Interviewer: The target is the system killer suppression protein, from bacteria.
Target sequence: MDINFATQKLTKIFNSEKLLRKEYGSENVRIIIRRMMVLRAAPTLEDVSHRPPERRHELKRARKGKFTVDLKQPYRLIFKPNHKPLPKKDDGGIDIKRVTAITILGVEDYH
Starting minibinder: MKKKKTKEEKEDEEEYLRTMIIVVLLEIIRNLNKLMEKTKKKYGKGSDELQILMIMKAVVKEMLEKAQELQ

Predicted starting complex, target first:
């Protein structure tokens, strides 16, 4: 998929393995690189597995419309579709078969 | 005596291998999609050429599903 980043700071960090390691730690940097490879290679968001280890899923309530994939517990990579308008199914949910571009929002802890 | 790998090192290596397989399969699908669009434009939506590519894509998608089930 086409990938951009929410901020210039994130763009800088994610384009440098050294900065990724400094920001998120050596173990998470390996996992982030692997997750980014899958996200880049996937034609659509549907092609990113909902099974372990990725566990792609949509957030609920106030964060509805944002998605995560797992990193080293308890961390996850958070992103959103980068489409205007958002591709929707007939039921009003996001049609992940038609999501081809995403914006990385950052890394967060599941606490 | 050879150094024994930890459980964590084995799991990391397995996830790395699974990721590489999945990335290759996803890249094949992306390239098939591009070729299918060119073929649709050149030979038409109901062409035998497009049907062959659709079959190839279905086979690669099945391989991807099986690879995503590996844990």
């Amino acid at each position: 998929m086409d990938i951009n980043f929410a901020t210039q700071k994130l763009t800088k960090i994610f384009n440098s393995e050294k900065l990724l390691r400094k920001e998120y730690g050596s173990e998470n940097v390996r996992i982030i690189i692997r997750r980014m490879m899958v996200l880049r290679a996937a034609p659509t968001l549907e092609d990113v597995s909902h099974r372990p280890p990725e566990r792609r899923h949509e957030l609920k309530r106030a964060r509805k419309g944002k998605f995560t994939v797992d990193l080293k517990q308890p961390y996850r990579l958070i992103f959103k579709p980068n489409h205007k308008p958002l591709p929707k199914k007939d039921d009003g949910g996001i049609d992940i078969k038609r999501v081809t571009a995403i914006t990385i929002l950052g890394v967060e802890d599941y606490h | 005596m050879k150094k024994k790998k930890t459980k964590e090192e084995k799991e990391d290596e397995e996830e790395y291998l699974r990721t590489m397989i999945i990335v290759v399969l996803l890249e094949i699908i992306r390239n098939l999609n591009k070729l299918m669009e060119k073929t649709k434009k050149k030979y038409g939506k109901g062409s035998d050429e497009l049907q062959i590519l659709m079959i190839m894509k279905a086979v690669v998608k099945e391989m991807l599903e099986k690879a995503q089930e590996l844990q």
Nobody has measured binding here; the structures and the effects described are both computed by a structure prediction model. The first variant is D12E/R18D/M20F/L26I, all on the binder's first helix. What do the old residues touch?

Designer: The binder's Asp12 forms salt bridges with the target's Arg30 and Arg34. Arg18 pairs with Glu54, hydrogen-bonds to the backbone of Pro52 and lies against Pro53. Met20 packs on Met37, and Leu26 on Ala41 and Ala42. With all four substitutions, predicted binding is greatly reduced. The model finds no dependable placement, so there are no new contacts to read. R18D may contribute, since it offers a negative charge to the target's Glu54, but the four changes can't be separated. The parent sequence stays.

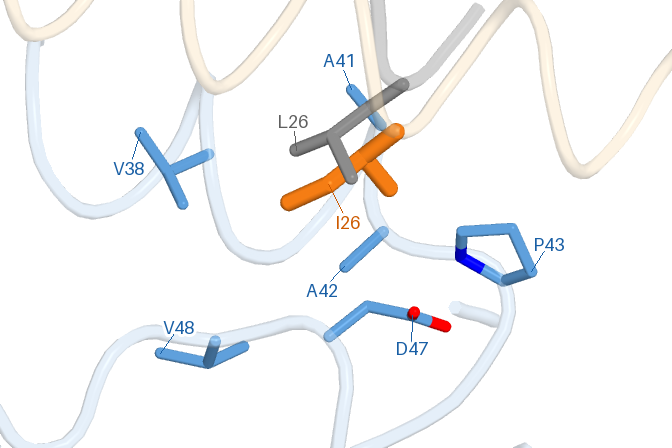
L26I laid onto the parent's pose, near the target's Val38, Ala41, Ala42, Pro43, Asp47 and Val48; the old side chain is gray, the new one orange and the target's residues blue. Throughout, dashed lines are the polar contacts of just the one model drawn; only those that persist from model to model count as bonds in the text.

Interviewer: Next, T19E/M20W, from that same parent. What is at stake?

Designer: Binder Thr19 sits against the target's Arg34, and Met20 against Met37, both mid-helix. This variant is predicted to bind far worse, again without a trustworthy pose. Tryptophan is much bulkier than methionine and may not fit, but the pair is untested singly. The parent sequence is kept.

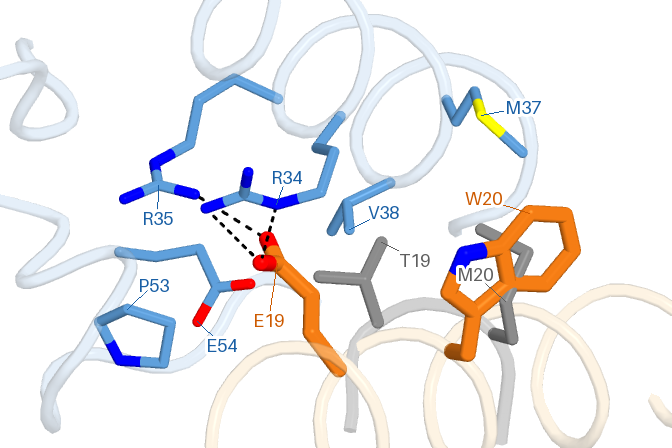
T19E and M20W beside the target's Arg34, Arg35, Met37, Val38, Pro53 and Glu54.

Interviewer: Then Y16A/R18H/L26Y/E65I. Which of these positions touch the target?

Designer: Tyr16 packs on Arg34, while Arg18 and Leu26 make the contacts already described. Glu65, on the second helix, has no steady contact. The modelled interaction gets weaker. Tyr26 gains Pro43 and Asp47, including a hydrogen bond to Asp47's backbone, and Ala16 still reaches Arg34. His18, however, loses everything Arg18 held, and Gln68 and Glu69 on the second helix lose their packing on Ser49 and Arg51. Losing the salt bridge to Glu54 is a likely cost. The parent sequence is unchanged.

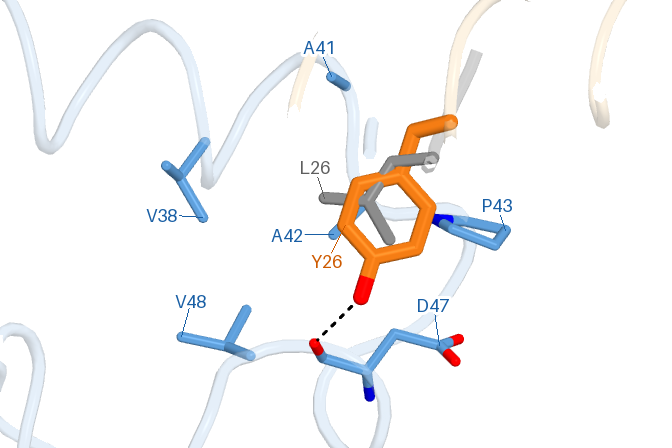
L26Y near the target's Val38, Ala41, Ala42, Pro43, Asp47 and Val48.

Interviewer: What about Y16W/T19R/E65R/E69P?

Designer: Tyr16 and Thr19 both lie on the target's Arg34, Glu69 packs on Arg51, and Glu65 is idle. The substitutions are expected to reduce affinity severely, and no reliable pose emerges. T19R would bring a positive charge towards Arg34, and proline tends to disrupt helices; either could matter. The parent sequence carries on.

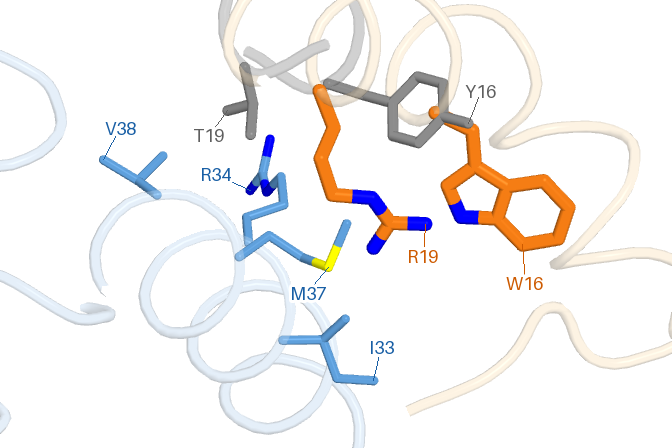
T19R and Y16W near the target's Ile33, Arg34, Met37 and Val38.

Interviewer: And Y16F/R30K, a milder pair?

Designer: Tyr16 packs on Arg34; the binder's Arg30, near the end of the first helix, only grazes the target's Arg40, Ala41 and Pro43. Predicted binding is unchanged. Phe16 keeps the packing on Arg34, and Lys30 packs on Ala41 and hydrogen-bonds to the backbone of Arg40. Both swaps preserve the main character of the side chain, aromatic in one case and positive in the other, which probably explains the tolerance. Neither is carried forward.

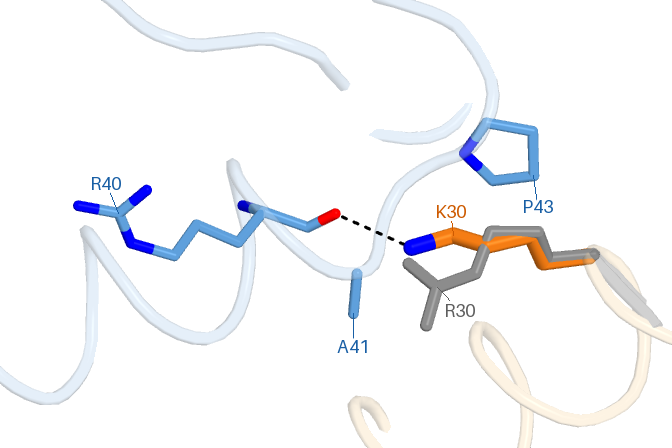
R30K beside the target's Arg40, Ala41 and Pro43.

Interviewer: Now E15D/T19V/M20V/L26K. What does Glu15 do?

Designer: It forms salt bridges with the target's Arg34 and Arg35 and packs on Pro53. Thr19, Met20 and Leu26 make their usual contacts with Arg34, Met37 and the two alanines. The variant is expected to be a much weaker binder, and its pose is too uncertain to interpret. L26K places a charge where a greasy side chain meets alanines, a plausible but unisolated problem. The parent sequence remains.

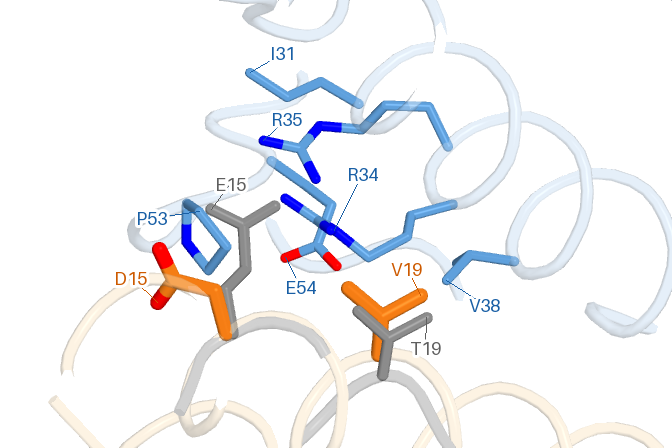
E15D and T19V laid onto the parent's pose, near the target's Ile31, Arg34, Arg35, Val38, Pro53 and Glu54.

Interviewer: D12H/R18E/I29Q/E69N comes next. What do these replace?

Designer: They replace Asp12's salt bridges to Arg30 and Arg34, Arg18's contacts with Pro52, Pro53 and Glu54, a light touch of Ile29 on Pro43, and Glu69's packing on Arg51. Predicted binding is reduced. His12 packs on Arg30 and hydrogen-bonds to Arg34, and Asn69 hydrogen-bonds to Arg51, but Glu18 loses its contacts. Glu15 also loses Arg35 and Pro53. Swapping charge pairs for weaker contacts probably costs strength, though no single edit can be blamed. The parent sequence holds.

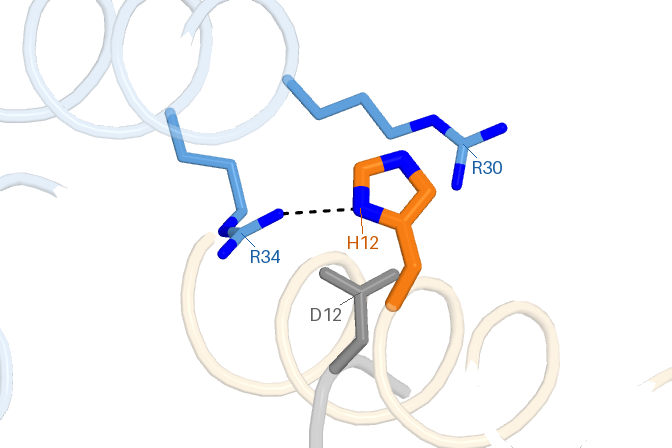
D12H facing the target's Arg30 and Arg34.

Interviewer: How does M56Q/Q71H compare with that parent?

Designer: Met56, on the second helix, has no steady target contact; Gln71, in the loop at the chain's end, packs on Pro52. Predicted binding is improved. His71 still packs on Pro52, and Gln56 still touches nothing. Elsewhere, Leu26 reaches Pro43 and Arg30 hydrogen-bonds to the backbone of Ala41, while Glu15 loses its salt bridge to Arg35. These mixed shifts don't clearly explain the gain. Both substitutions enter the new parent sequence.

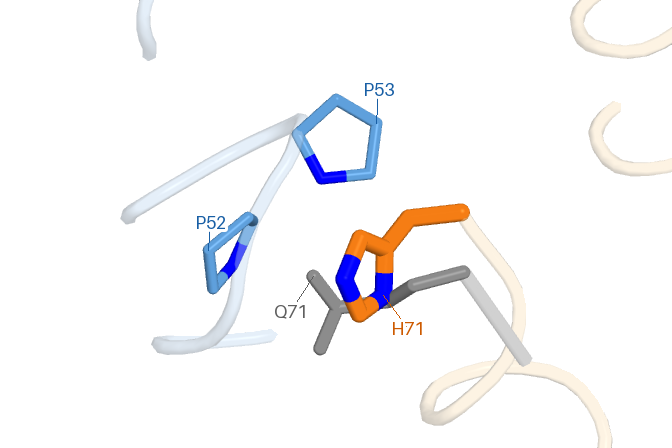
Q71H beside the target's Pro52 and Pro53.

Interviewer: On that new parent, Q68N/L70I. What are those residues doing?

Designer: Gln68, late in the second helix, hydrogen-bonds to the backbone of the target's Asp47 and packs on Ser49. Leu70 only skims Pro52 and Pro53. The variant is predicted to bind about as well as its parent. Asn68 keeps Ser49 but drops the hydrogen bond, perhaps because its side chain is shorter, and Ile70 has no steady contact. Neither is adopted.

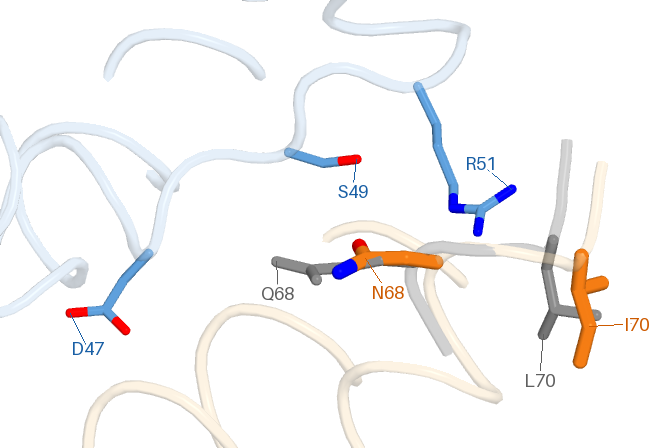
Q68N and L70I near the target's Asp47, Ser49 and Arg51.

Interviewer: Then E14I/E15D/Q68Y/E69G, spread over both helices?

Designer: Glu14 has no steady contact, Glu15 now packs on Arg34, Gln68 holds Asp47 and Ser49, and Glu69 packs on Arg51. The modelled interaction gets stronger. Asp15 forms salt bridges with both Arg34 and Arg35. Tyr68 keeps the hydrogen bond to Asp47's backbone and packs on Val48, Ser49 and Glu54, while Gly69 gives up Arg51. Tyrosine's larger aromatic surface plausibly helps, but the four edits share the credit. All four join the parent sequence.

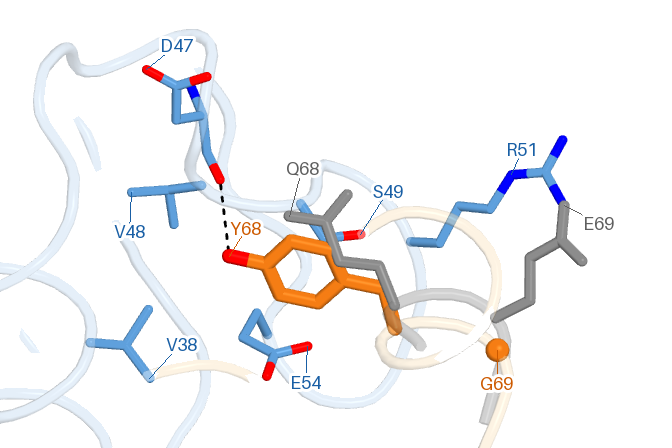
Q68Y and E69G near the target's Val38, Asp47, Val48, Ser49, Arg51 and Glu54.

Interviewer: With that as parent, E27L/G69D?

Designer: The binder's Glu27 barely meets the target's Ala41, and Gly69 touches nothing. This variant is predicted to bind worse, even though Leu27 packs on Ala41 and Asp69 forms a salt bridge with Arg51. His71 loses both prolines and Leu26 loses Val38, so the local gains may be paid for elsewhere. The parent sequence stands.

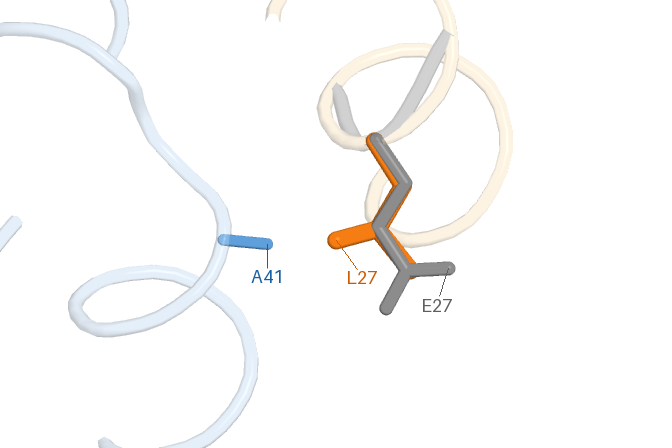
E27L beside the target's Ala41.

Interviewer: E8K/D12K/L26F/R30K puts three lysines on the first helix. What is there before?

Designer: Glu8 is free of the target. Asp12 has its salt bridges to Arg30 and Arg34, plus a hydrogen bond from its own backbone to Arg34. Leu26 packs on Val38, Ala41 and Ala42; Arg30 packs on Ala41 and hydrogen-bonds to the backbones of Arg40 and Ala41. Affinity is expected to fall sharply. Phe26 reaches Pro43 and Asp47 but leaves Val38, and Lys30 keeps Ala41. Lys12 sits close to the target's Arg30, and that repulsion between like charges is a likely penalty. The parent sequence is retained.

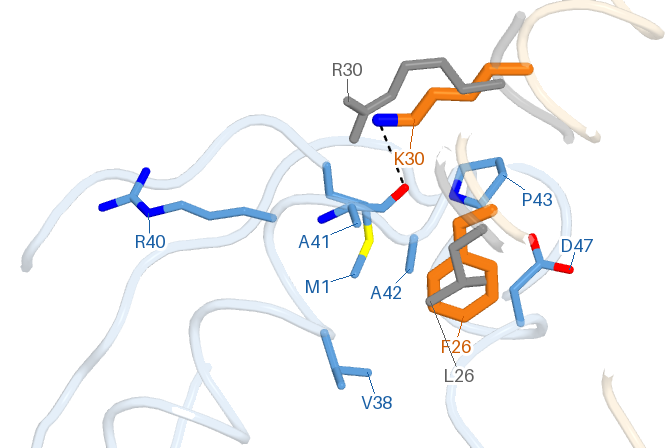
L26F and R30K near the target's Met1, Val38, Arg40, Ala41, Ala42, Pro43 and Asp47.

Interviewer: What does T19L/G69D change?

Designer: Thr19 rests on Arg34, and Gly69 is contact-free. The substitutions are expected to reduce affinity. Leu19 packs on both Arg34 and Met37, and Asp69 again pairs with Arg51, yet Asp15 loses its salt bridges to Arg34 and Arg35. That lost charge pairing may outweigh the added packing. The parent sequence is not replaced.

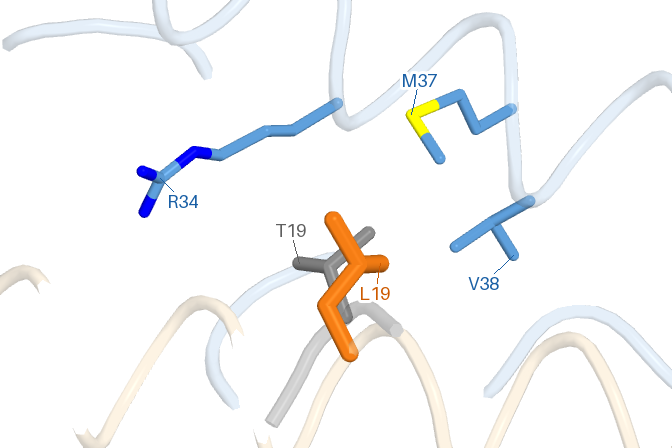
T19L near the target's Arg34, Met37 and Val38.

Interviewer: And Y16I/M36I?

Designer: Tyr16 now barely meets Arg34, and Met36 has no steady contact. Predicted binding stays level. Ile16 packs on Arg34, but Met20 loses Met37, His71 loses Pro52, and the binder's Glu8 comes near the target's Glu27, a like charge. Gains and losses may simply offset each other. The parent sequence continues.

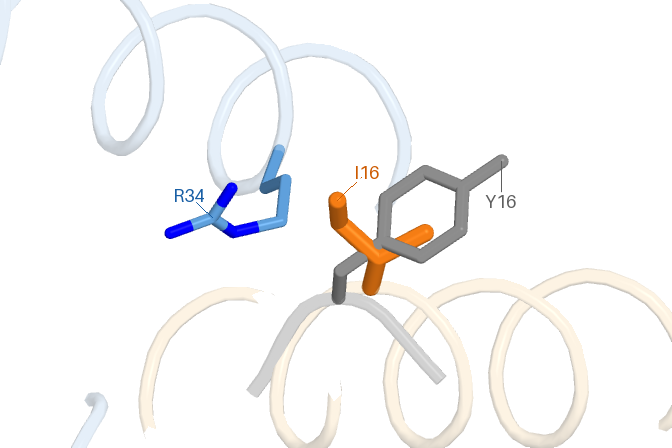
Y16I beside the target's Arg34.

Interviewer: D15I/T19W makes two neighbouring spots more hydrophobic. What do they hold?

Designer: Asp15 holds Arg34 and Arg35 through salt bridges, and Thr19 packs on Arg34. The variant is predicted to bind far worse, with no pose worth interpreting. Isoleucine cannot form those salt bridges, a probable factor alongside tryptophan's bulk. The parent sequence survives.

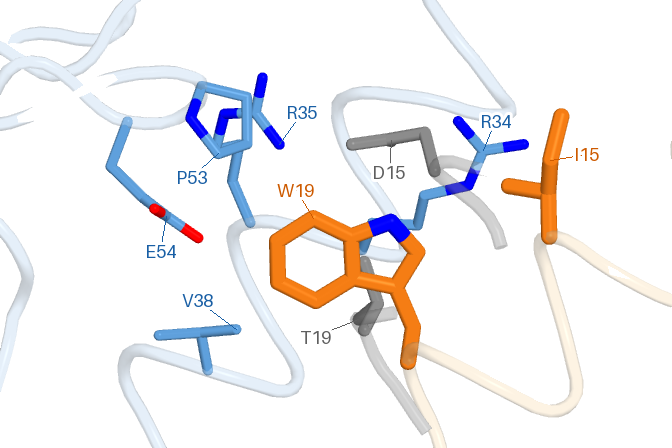
T19W and D15I near the target's Arg34, Arg35, Val38, Pro53 and Glu54.

Interviewer: L26F/R30K returns without the other two lysines. How does it do?

Designer: The old contacts are the same: Leu26 on Val38 and the alanines, Arg30 around Arg40 and Ala41. The modelled interaction gets weaker, but less severely than with E8K and D12K added, so that added pair appears harmful. Phe26 gains Pro43 and Asp47 but loses Val38, which Ile22 and Val23 also release. Lys30 keeps its hydrogen bonds. The larger ring may disturb the packing around Val38. The parent sequence is unaltered.

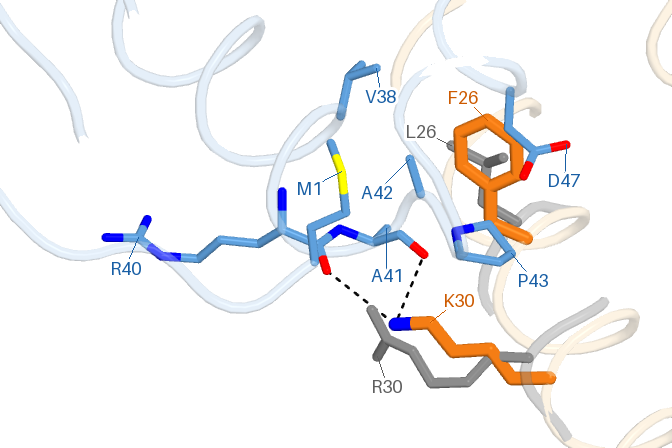
L26F and R30K near the target's Met1, Val38, Arg40, Ala41, Ala42, Pro43 and Asp47.

Interviewer: Finally for this parent, D12E/M20L/L26M/Y68Q?

Designer: Asp12 holds Arg30 and Arg34, Met20 packs on Met37, Leu26 on Val38 and the alanines, and Tyr68 on Val48, Ser49 and Glu54, with its hydrogen bond to Asp47's backbone. Predicted binding is unchanged. Glu12 keeps both salt bridges, Met26 adds Pro43 and Asp47, and Gln68 keeps the hydrogen bond but loses Val48 and Glu54. Leu20 only brushes Met37. These substitutions largely preserve charge or hydrophobicity, which may be why they are tolerated together. None is adopted.

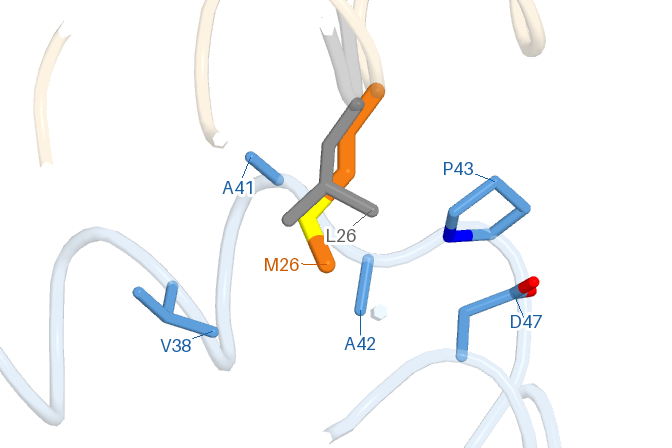
L26M near the target's Val38, Ala41, Ala42, Pro43 and Asp47.

Interviewer: Which sequence is the overall best?

Designer: The parent carrying M56Q/Q71H and E14I/E15D/Q68Y/E69G, predicted to bind far better than the start, with a confidently modelled interface.
Final sequence: MKKKKTKEEKEDEIDYLRTMIIVVLLEIIRNLNKLMEKTKKKYGKGSDELQILMIQKAVVKEMLEKAYGLH

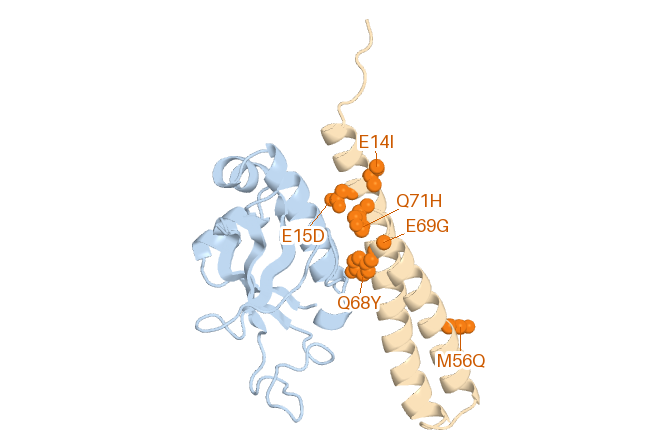
The whole final complex, target pale blue and binder pale orange, with the side chains that differ from the start as orange spheres.

Interviewer: What, then, does this target want from a binder?

Designer: The predictions favor acidic side chains at binder positions 12 and 15, facing the target's Arg30, Arg34 and Arg35. Lysine at 12 looks especially unwise. Arg18 answers Glu54, and every variant replacing it is predicted to be weaker, though always alongside other edits. The same holds for Thr19 against Arg34.

Further along the first helix, the predictions favor medium-sized hydrophobic residues: methionine at 20 for Met37, and leucine at 26 for Val38, Ala41 and Ala42. Leucine at 20 and methionine at 26 are tolerated together; bulky aromatics at either position, or lysine at 26, appear only in weaker variants. Position 16 is more forgiving, accepting phenylalanine or isoleucine.

On the second helix, position 68 suits a side chain that reaches Asp47 and Ser49. Tyrosine covers the most surface, but glutamine and asparagine also appear in variants that hold level. At 69, glycine belongs to the best design, while aspartate's salt bridge to Arg51 brings no predicted benefit in either variant that has it. His71 packs on Pro52 and Pro53 at the edge. Above all, a new contact is a poor trade if it unsettles the charge pairs or the packing around Val38.